Designing a minibinder against L-threonylcarbamoyladenylate synthase

The target is L-threonylcarbamoyladenylate synthase from a Gammaproteobacteria bacterium.

Target sequence: MNYLNAEDSAKWLAENKILLHPTEGVWGIGCNAKSSIAIDRIFDLKKRDKSKKFILLSPSIDSVKEFCLVLKEDIKILENKWPGPTTFLLERSSDKYKELSHLGRHAVRVSAHKPLIELLDFFGSEIVSTSANISGENEIKNKDDIVNFFNYEDVAIFDNSLGNLKKPTKIFDLKLKKYIR

Starting binder: MRSYFDYYARNRGDPEVQAEFSRLFAFLARALGDSPEAREAYARFERVRRRFERGQHTEEQAERMDAFLFLFALNDDESSEEILERLQRALAGL

Structure prediction before any mutation:
Amino acid sequence: MNYLNAEDSAKWLAENKILLHPTEGVWGIGCNAKSSIAIDRIFDLKKRDKSKKFILLSPSIDSVKEFCLVLKEDIKILENKWPGPTTFLLERSSDKYKELSHLGRHAVRVSAHKPLIELLDFFGSEIVSTSANISGENEIKNKDDIVNFFNYEDVAIFDNSLGNLKKPTKIFDLKLKKYIR
Amino acid sequence: MRSYFDYYARNRGDPEVQAEFSRLFAFLARALGDSPEAREAYARFERVRRRFERGQHTEEQAERMDAFLFLFALNDDESSEEILERLQRALAGL
């Protein structure tokens, strides 16, 4: 298992390989959102049903606007929450990442977690992300256990720390202006 | 778009969207398992979603079911029993 800094992790993502990365509260597993091959690999590694969806981690609101509908009246809501730990449900507006959408919407976050900010500044594009565990099993908090479980040649770890959040991120439906989680 | 039911109604004639719904509902049936309680809950879900897809729902009812389905698609850590319990809560009073 390669232990990478932010810049080398971004290069790893650009090679369409799998990255274990810290988030606000849990370890995530992700890849370049443009790579169907890497996405399929994550499904295989996690034994995840193909109907499951990912959160998209994005470097900026401007990048989100390329694939999500963001009305002028809603910009201030996003700017008040992002960068931050809130995931938004946003209506899809283009074919970009269309196969990652769930029933016409994307789950998207512009994270304030410093390691993720640095990673996405180097990578410059979206990654898919989900929890780094086998589907149906408990979260794995310990870095060494995650490395041992996902120890494959096409998997690396962004060697950094989790944030302080004890629960999954909140999910806000922008259209309803309500939290669903 | 307020919920998946609006999405379904707008896209009823689109084969890709129909396949998306078919895969999701087949997955829900598998994830619930084969217990009598799971089969009953799935059958009730099917009747309720058909009503909702025709617009026969309140806004609160649609939001509850939409949240269930969206979280079902995103969550990785749920057992069949946990999914069943959440589904039964989403179906309460329907």

All structures and outcomes here are computed predictions, untested by experiment.

Following E16Y, E20W and L71M, the complex shows impaired predicted binding relative to the starting design, which remains the current lead. In binder helix 2, Y16 loses the salt bridge to target K98, and W20 trades a hydrogen bond to the target's L103 backbone for contact with S51 and K53. M71 adds target I171, but this apparently cannot offset the lost polar pairings.

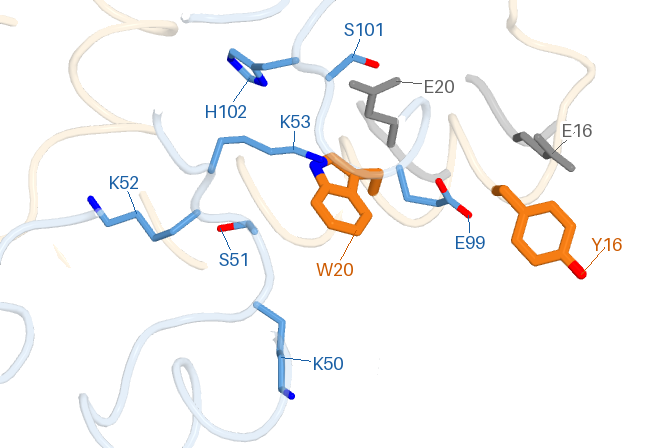
E20W and E16Y near target S51, K53 and H102, with old side chains gray, new ones orange and target residues blue. Only one of the repeated predictions is pictured each time, with dashes for its possible hydrogen bonds; the text goes by what most predictions agree on, which may be fewer bonds.

The mutant with Y7F, F27L and L69D is expected to bind about as avidly as the current lead, and is not kept. F7 still lies against target L103 and G104, suggesting its hydroxyl is dispensable. L27 loses target S51 while D69 gains a hydrogen bond to target H102, so small effects may cancel.

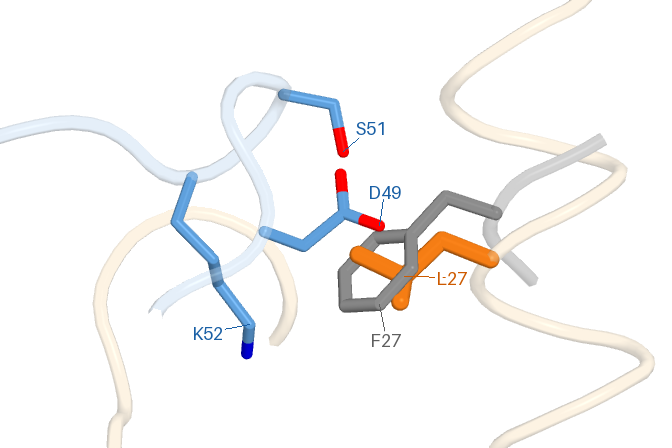
F27L beside target D49, S51 and K52.

It seems that L24F, F27Y and F70T together favor predicted binding, and this mutant becomes the current lead. The larger F24 reaches target S51 as well as H102, while Y27 keeps target D49 and K52. In helix 4, T70 touches less of the target than phenylalanine does, but retains L89 and I180 and hydrogen-bonds to R105. Binder M1 and R10 also engage target E91. No replacement can be credited alone.

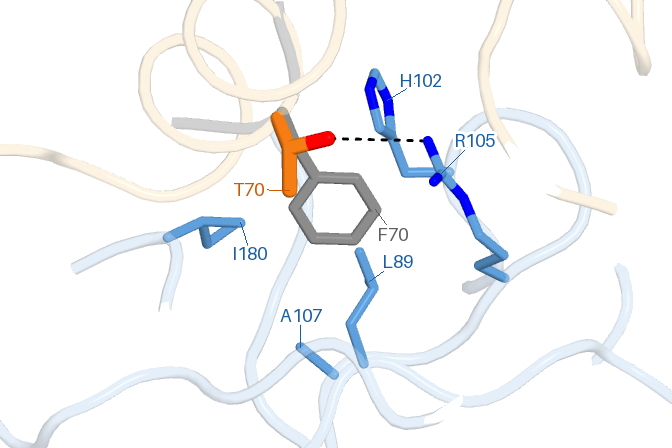
F70T among target L89, R105 and I180.

The modeled complex suggests that R2Q, Y4F and R23W loosen binding relative to the current lead. Q2, in the N-terminal loop, loses target L176, and W23 loses a backbone hydrogen bond to target S51, although F4 preserves contact with target L103. The bonds from binder M1 and R10 to target E91 also disappear, perhaps because the terminus shifts.

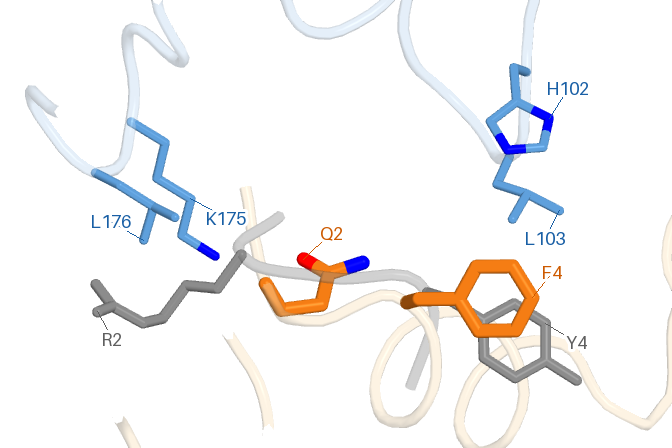
R2Q and Y4F with target L103, K175 and L176.

Following F24Y, R30K and A73R, computed binding is impaired. Y24 loses target H102, and the shorter K30 fails to keep the salt bridge with target D49. R73 gains contacts but brings positive charge close to target K53, a plausible cost.

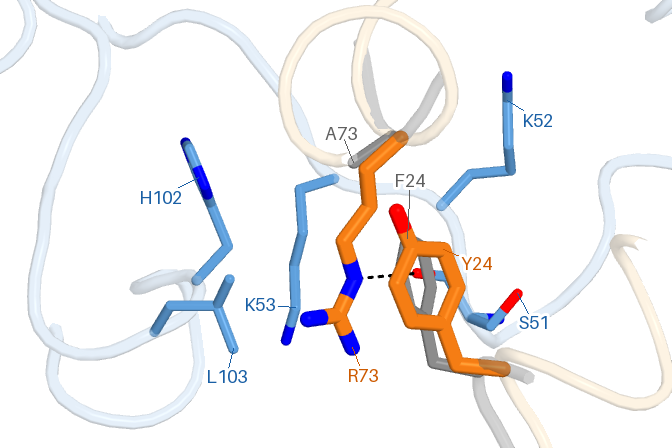
A73R and F24Y near target K52, K53 and H102.

The mutant with T70D, N75D and E78L is predicted to bind far less avidly than the current lead. D70 and D75 form salt bridges with target R105 and R181, respectively, while L78 stays peripheral. However, D70 sits near the target's acidic D173 and hydrophobic L89 and I180, and binder D66 loses its own bridge to R105. A new salt bridge may merely displace an existing one.

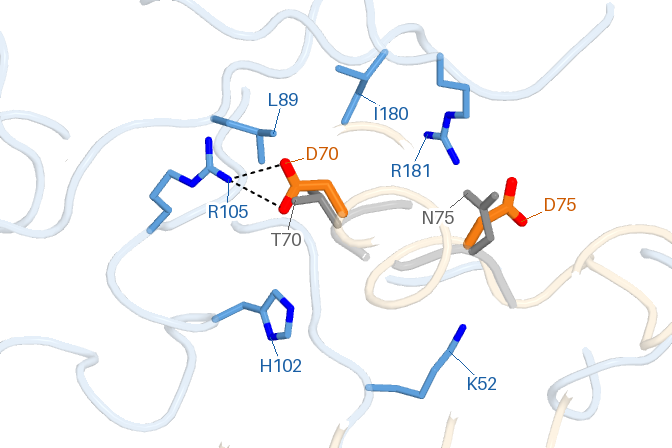
T70D and N75D with target L89, R105, I180 and R181.

It seems that R2P, L71G and L74E are strongly unfavorable to predicted binding. P2 loses target L176, and G71 gives up target I180 and R181. E74 pairs with target R181 but abandons K53 and A107. Helix 4 probably needs these leucines for hydrophobic contact, and glycine may also destabilize it.

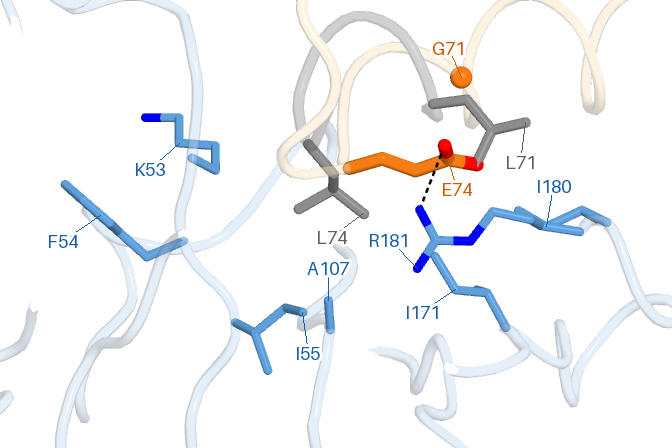
L74E and L71G near target K53, A107, I180 and R181.

The modeled complex suggests that V17A, F72V and L94M tighten binding, and this mutant becomes the current lead. Direct contacts do not explain why: positions 17 and 94 have no stable target partner, and V72 keeps the same backbone hydrogen bond to target K52. The binder may settle differently, since its E16 regains target K98 and its E20 regains the target's L103 backbone.

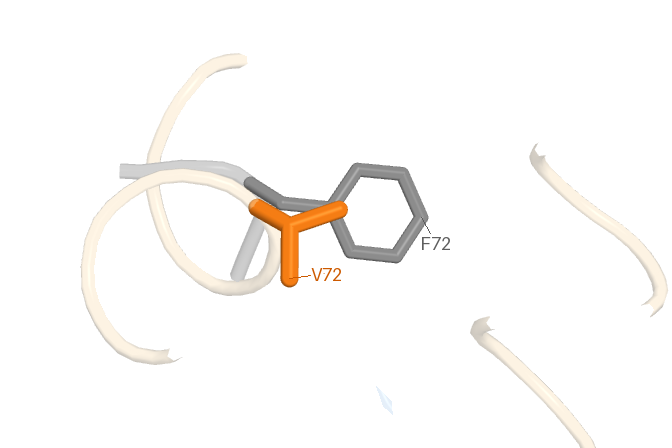
F72V, with no target residue close enough to be drawn.

Following E20Q, A67G and L71Y, the complex shows greatly impaired predicted binding. Q20 moves its hydrogen bond from the backbone of target L103 to that of S101. Both G67 and Y71 lose target I180, suggesting that this patch needs a close aliphatic fit, which neither glycine nor a bulky ring supplies.

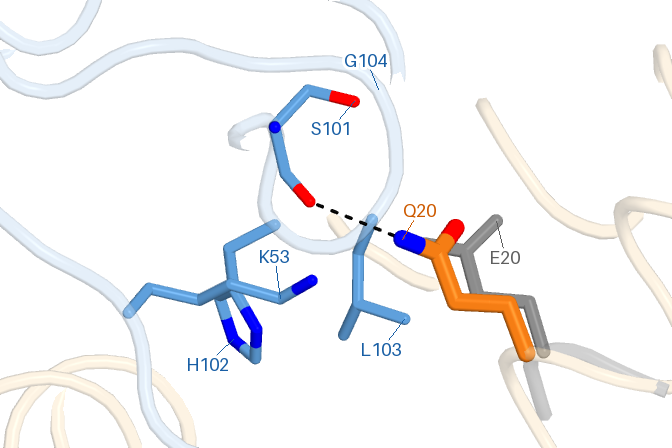
E20Q near target S101, H102 and L103.

The mutant with R23Y, Y27E and E78Q is expected to bind less avidly than the current lead. Y23 gains a hydrogen bond to the target's S51 backbone, and Q78 only grazes target K52. E27 puts a negative charge beside target D49, which also loses its salt bridge with binder R30. Repulsion is a likely contributor.

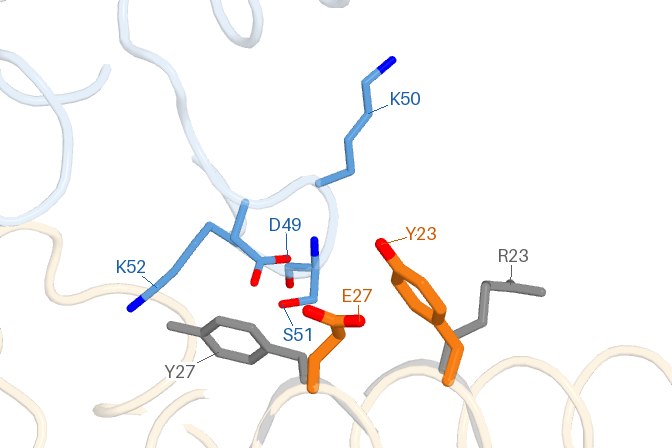
Y27E and R23Y beside target D49, S51 and K52.

It seems that E20D, F24M and Y27K are very unfavorable to computed binding. The shorter D20 and the flexible M24 both lose target L103. K27 keeps the tyrosine's partners but places a positive charge near target K52. With both an acid and a base on this target loop, either charge at binder position 27 may meet repulsion.

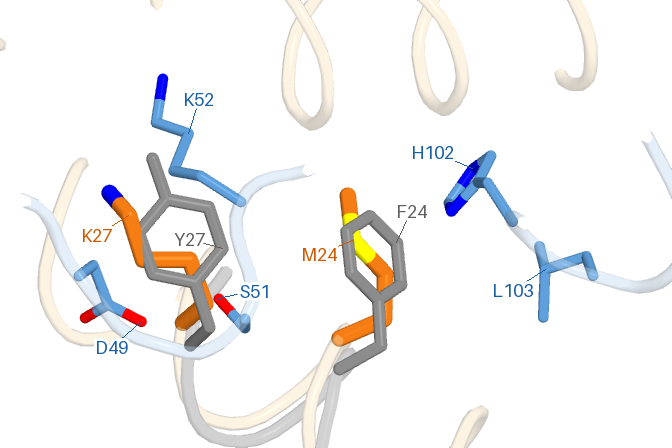
Y27K and F24M with target D49, K52, H102 and L103.

The modeled complex suggests that R2A, Y4F and A73S greatly loosen binding. F4 and S73 keep their contacts, but A2 loses target K175 and L176, and neighboring M1 leaves target E91 and R105. The long arginine may help position the binder's terminus, though burying a hydroxyl at position 73 could also be costly.

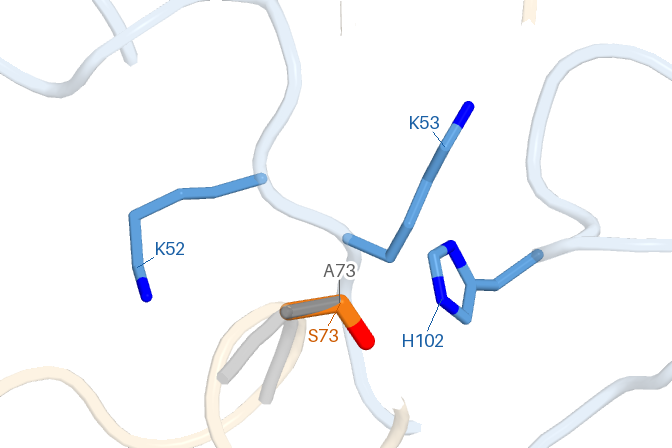
A73S beside target K52, K53 and H102.

Following Y7I, E63L and D77Y, predicted binding is severely impaired. I7, in helix 1, loses target L103, and L63 cannot make the salt bridge to target K178. Y77 spreads across target S131, N133, N138 and E139, but this added contact with a polar surface apparently does not compensate.

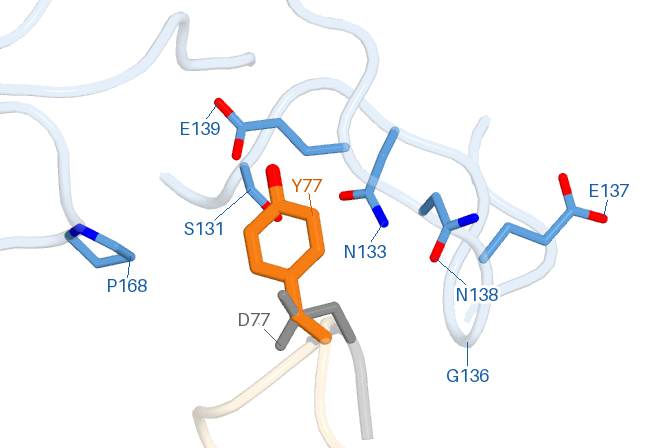
D77Y among target S131, N133, N138 and E139.

The mutant with T70L, A73V and N75D is predicted to bind much less avidly than the current lead. L70 exchanges target I180 for L103 and R105, and D75 again pairs with target R181. V73 keeps the backbone hydrogen bond to target K53, but its branched side chain may crowd that spot. Binder M1 and R10 lose their bonds to target E91.

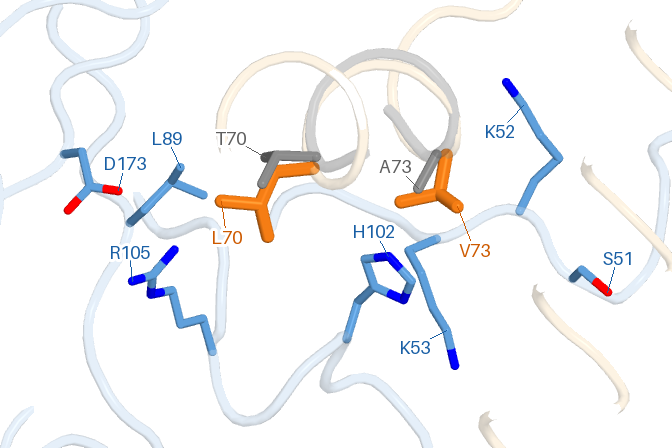
T70L and A73V near target K53, L89, H102 and R105.

It seems that D66Y, L74F and D77K are highly unfavorable to predicted binding. Y66 trades a salt bridge with target R105 for hydrogen bonds to R105 and D173. F74 adds target F54 and H102, and K77 pairs with target E139. These gains leave the outcome unexplained, although the extra bulk may shift the binder, whose M1 loses target E91 and R105.

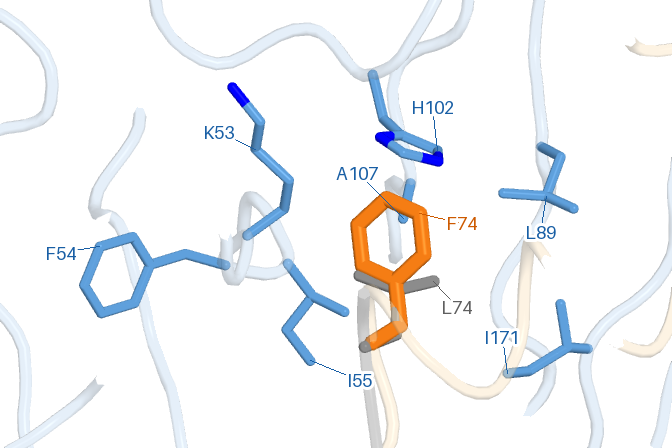
L74F among target K53, F54, H102 and A107.

The modeled complex suggests that E20N, T70L and N75Q loosen binding. Q75 preserves its hydrogen bonds to target K52 and R181, and L70 adds target R105. N20 loses target L103, as does binder F24, so the weakness may lie in helix 2.

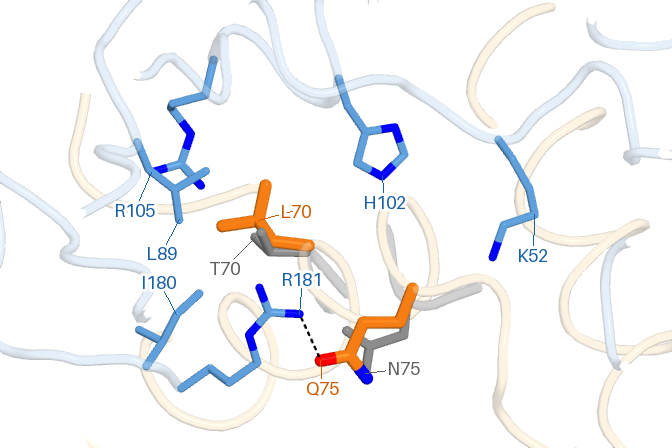
T70L and N75Q with target K52, L89, R105 and R181.

Following F24L, Y27L and E78K, the complex shows much poorer predicted binding. L27 keeps the tyrosine's partners, and K78 has no stable contact. L24 holds target H102 but loses L103, suggesting that the ring's reach matters. Binder M1 again leaves target E91.

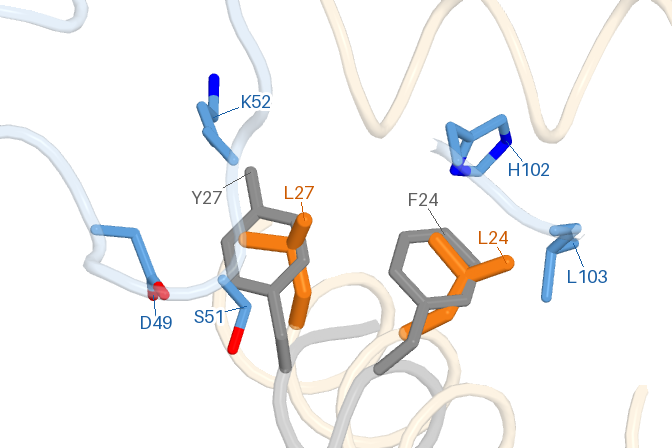
Y27L and F24L near target D49, K52, H102 and L103.

The mutant with R2K, F21N and D77S is expected to bind less avidly than the current lead. K2 keeps target K175 but loses L176, and S77 only brushes the target. Polar N21 largely withdraws from target L103, probably sacrificing useful hydrophobic contact.

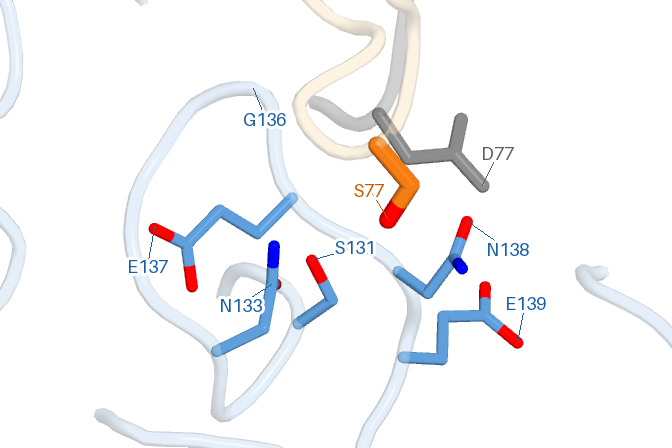
D77S near target S131, N133 and E137.

The best design overall carries L24F, F27Y and F70T together with V17A, F72V and L94M, and is predicted to bind far better than the starting design.

Final binder: MRSYFDYYARNRGDPEAQAEFSRFFAYLARALGDSPEAREAYARFERVRRRFERGQHTEEQAERMDAFLTLVALNDDESSEEILERLQRALAGM

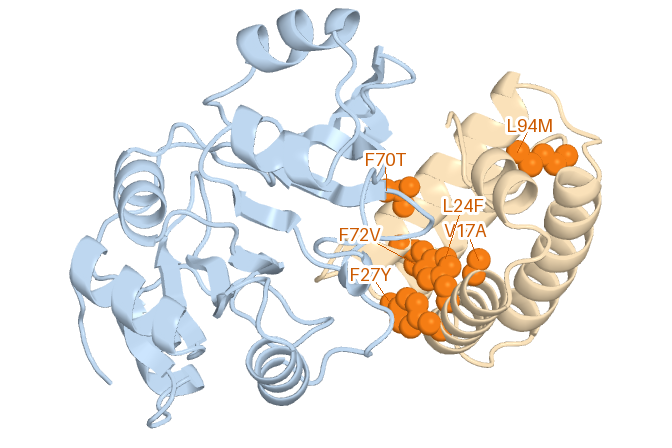
The final complex, with the target pale blue, the binder pale orange and side chains that differ from the start as orange spheres.

Because replacements come in groups, preferences at single positions remain inferences. The predictions favor aromatic binder residues at 4, 7, 21 and 24 around target L103, with glutamate at 20 reaching its backbone. They favor an uncharged residue such as tyrosine at 27, beside target D49 and K52. Along helix 4, they favor small residues at 67, 70 and 73 (alanine, threonine and alanine) and leucines at 71 and 74, covering target K53, L89, H102, A107 and I180.

The favored design surrounds this core with salt bridges, from binder R10, E16, R30, E63, D66 and D76 to target E91, K98, D49, K178, R105 and R48, respectively. Binder N75 hydrogen-bonds to target K52 and R181, while M1 and R2 rest against target E91 and L176. The predictions argue against charge at binder positions 27, 70, 73 and 74, glycine or added bulk on the contact face of helix 4, and new contacts gained at the expense of those around target L103 and I180.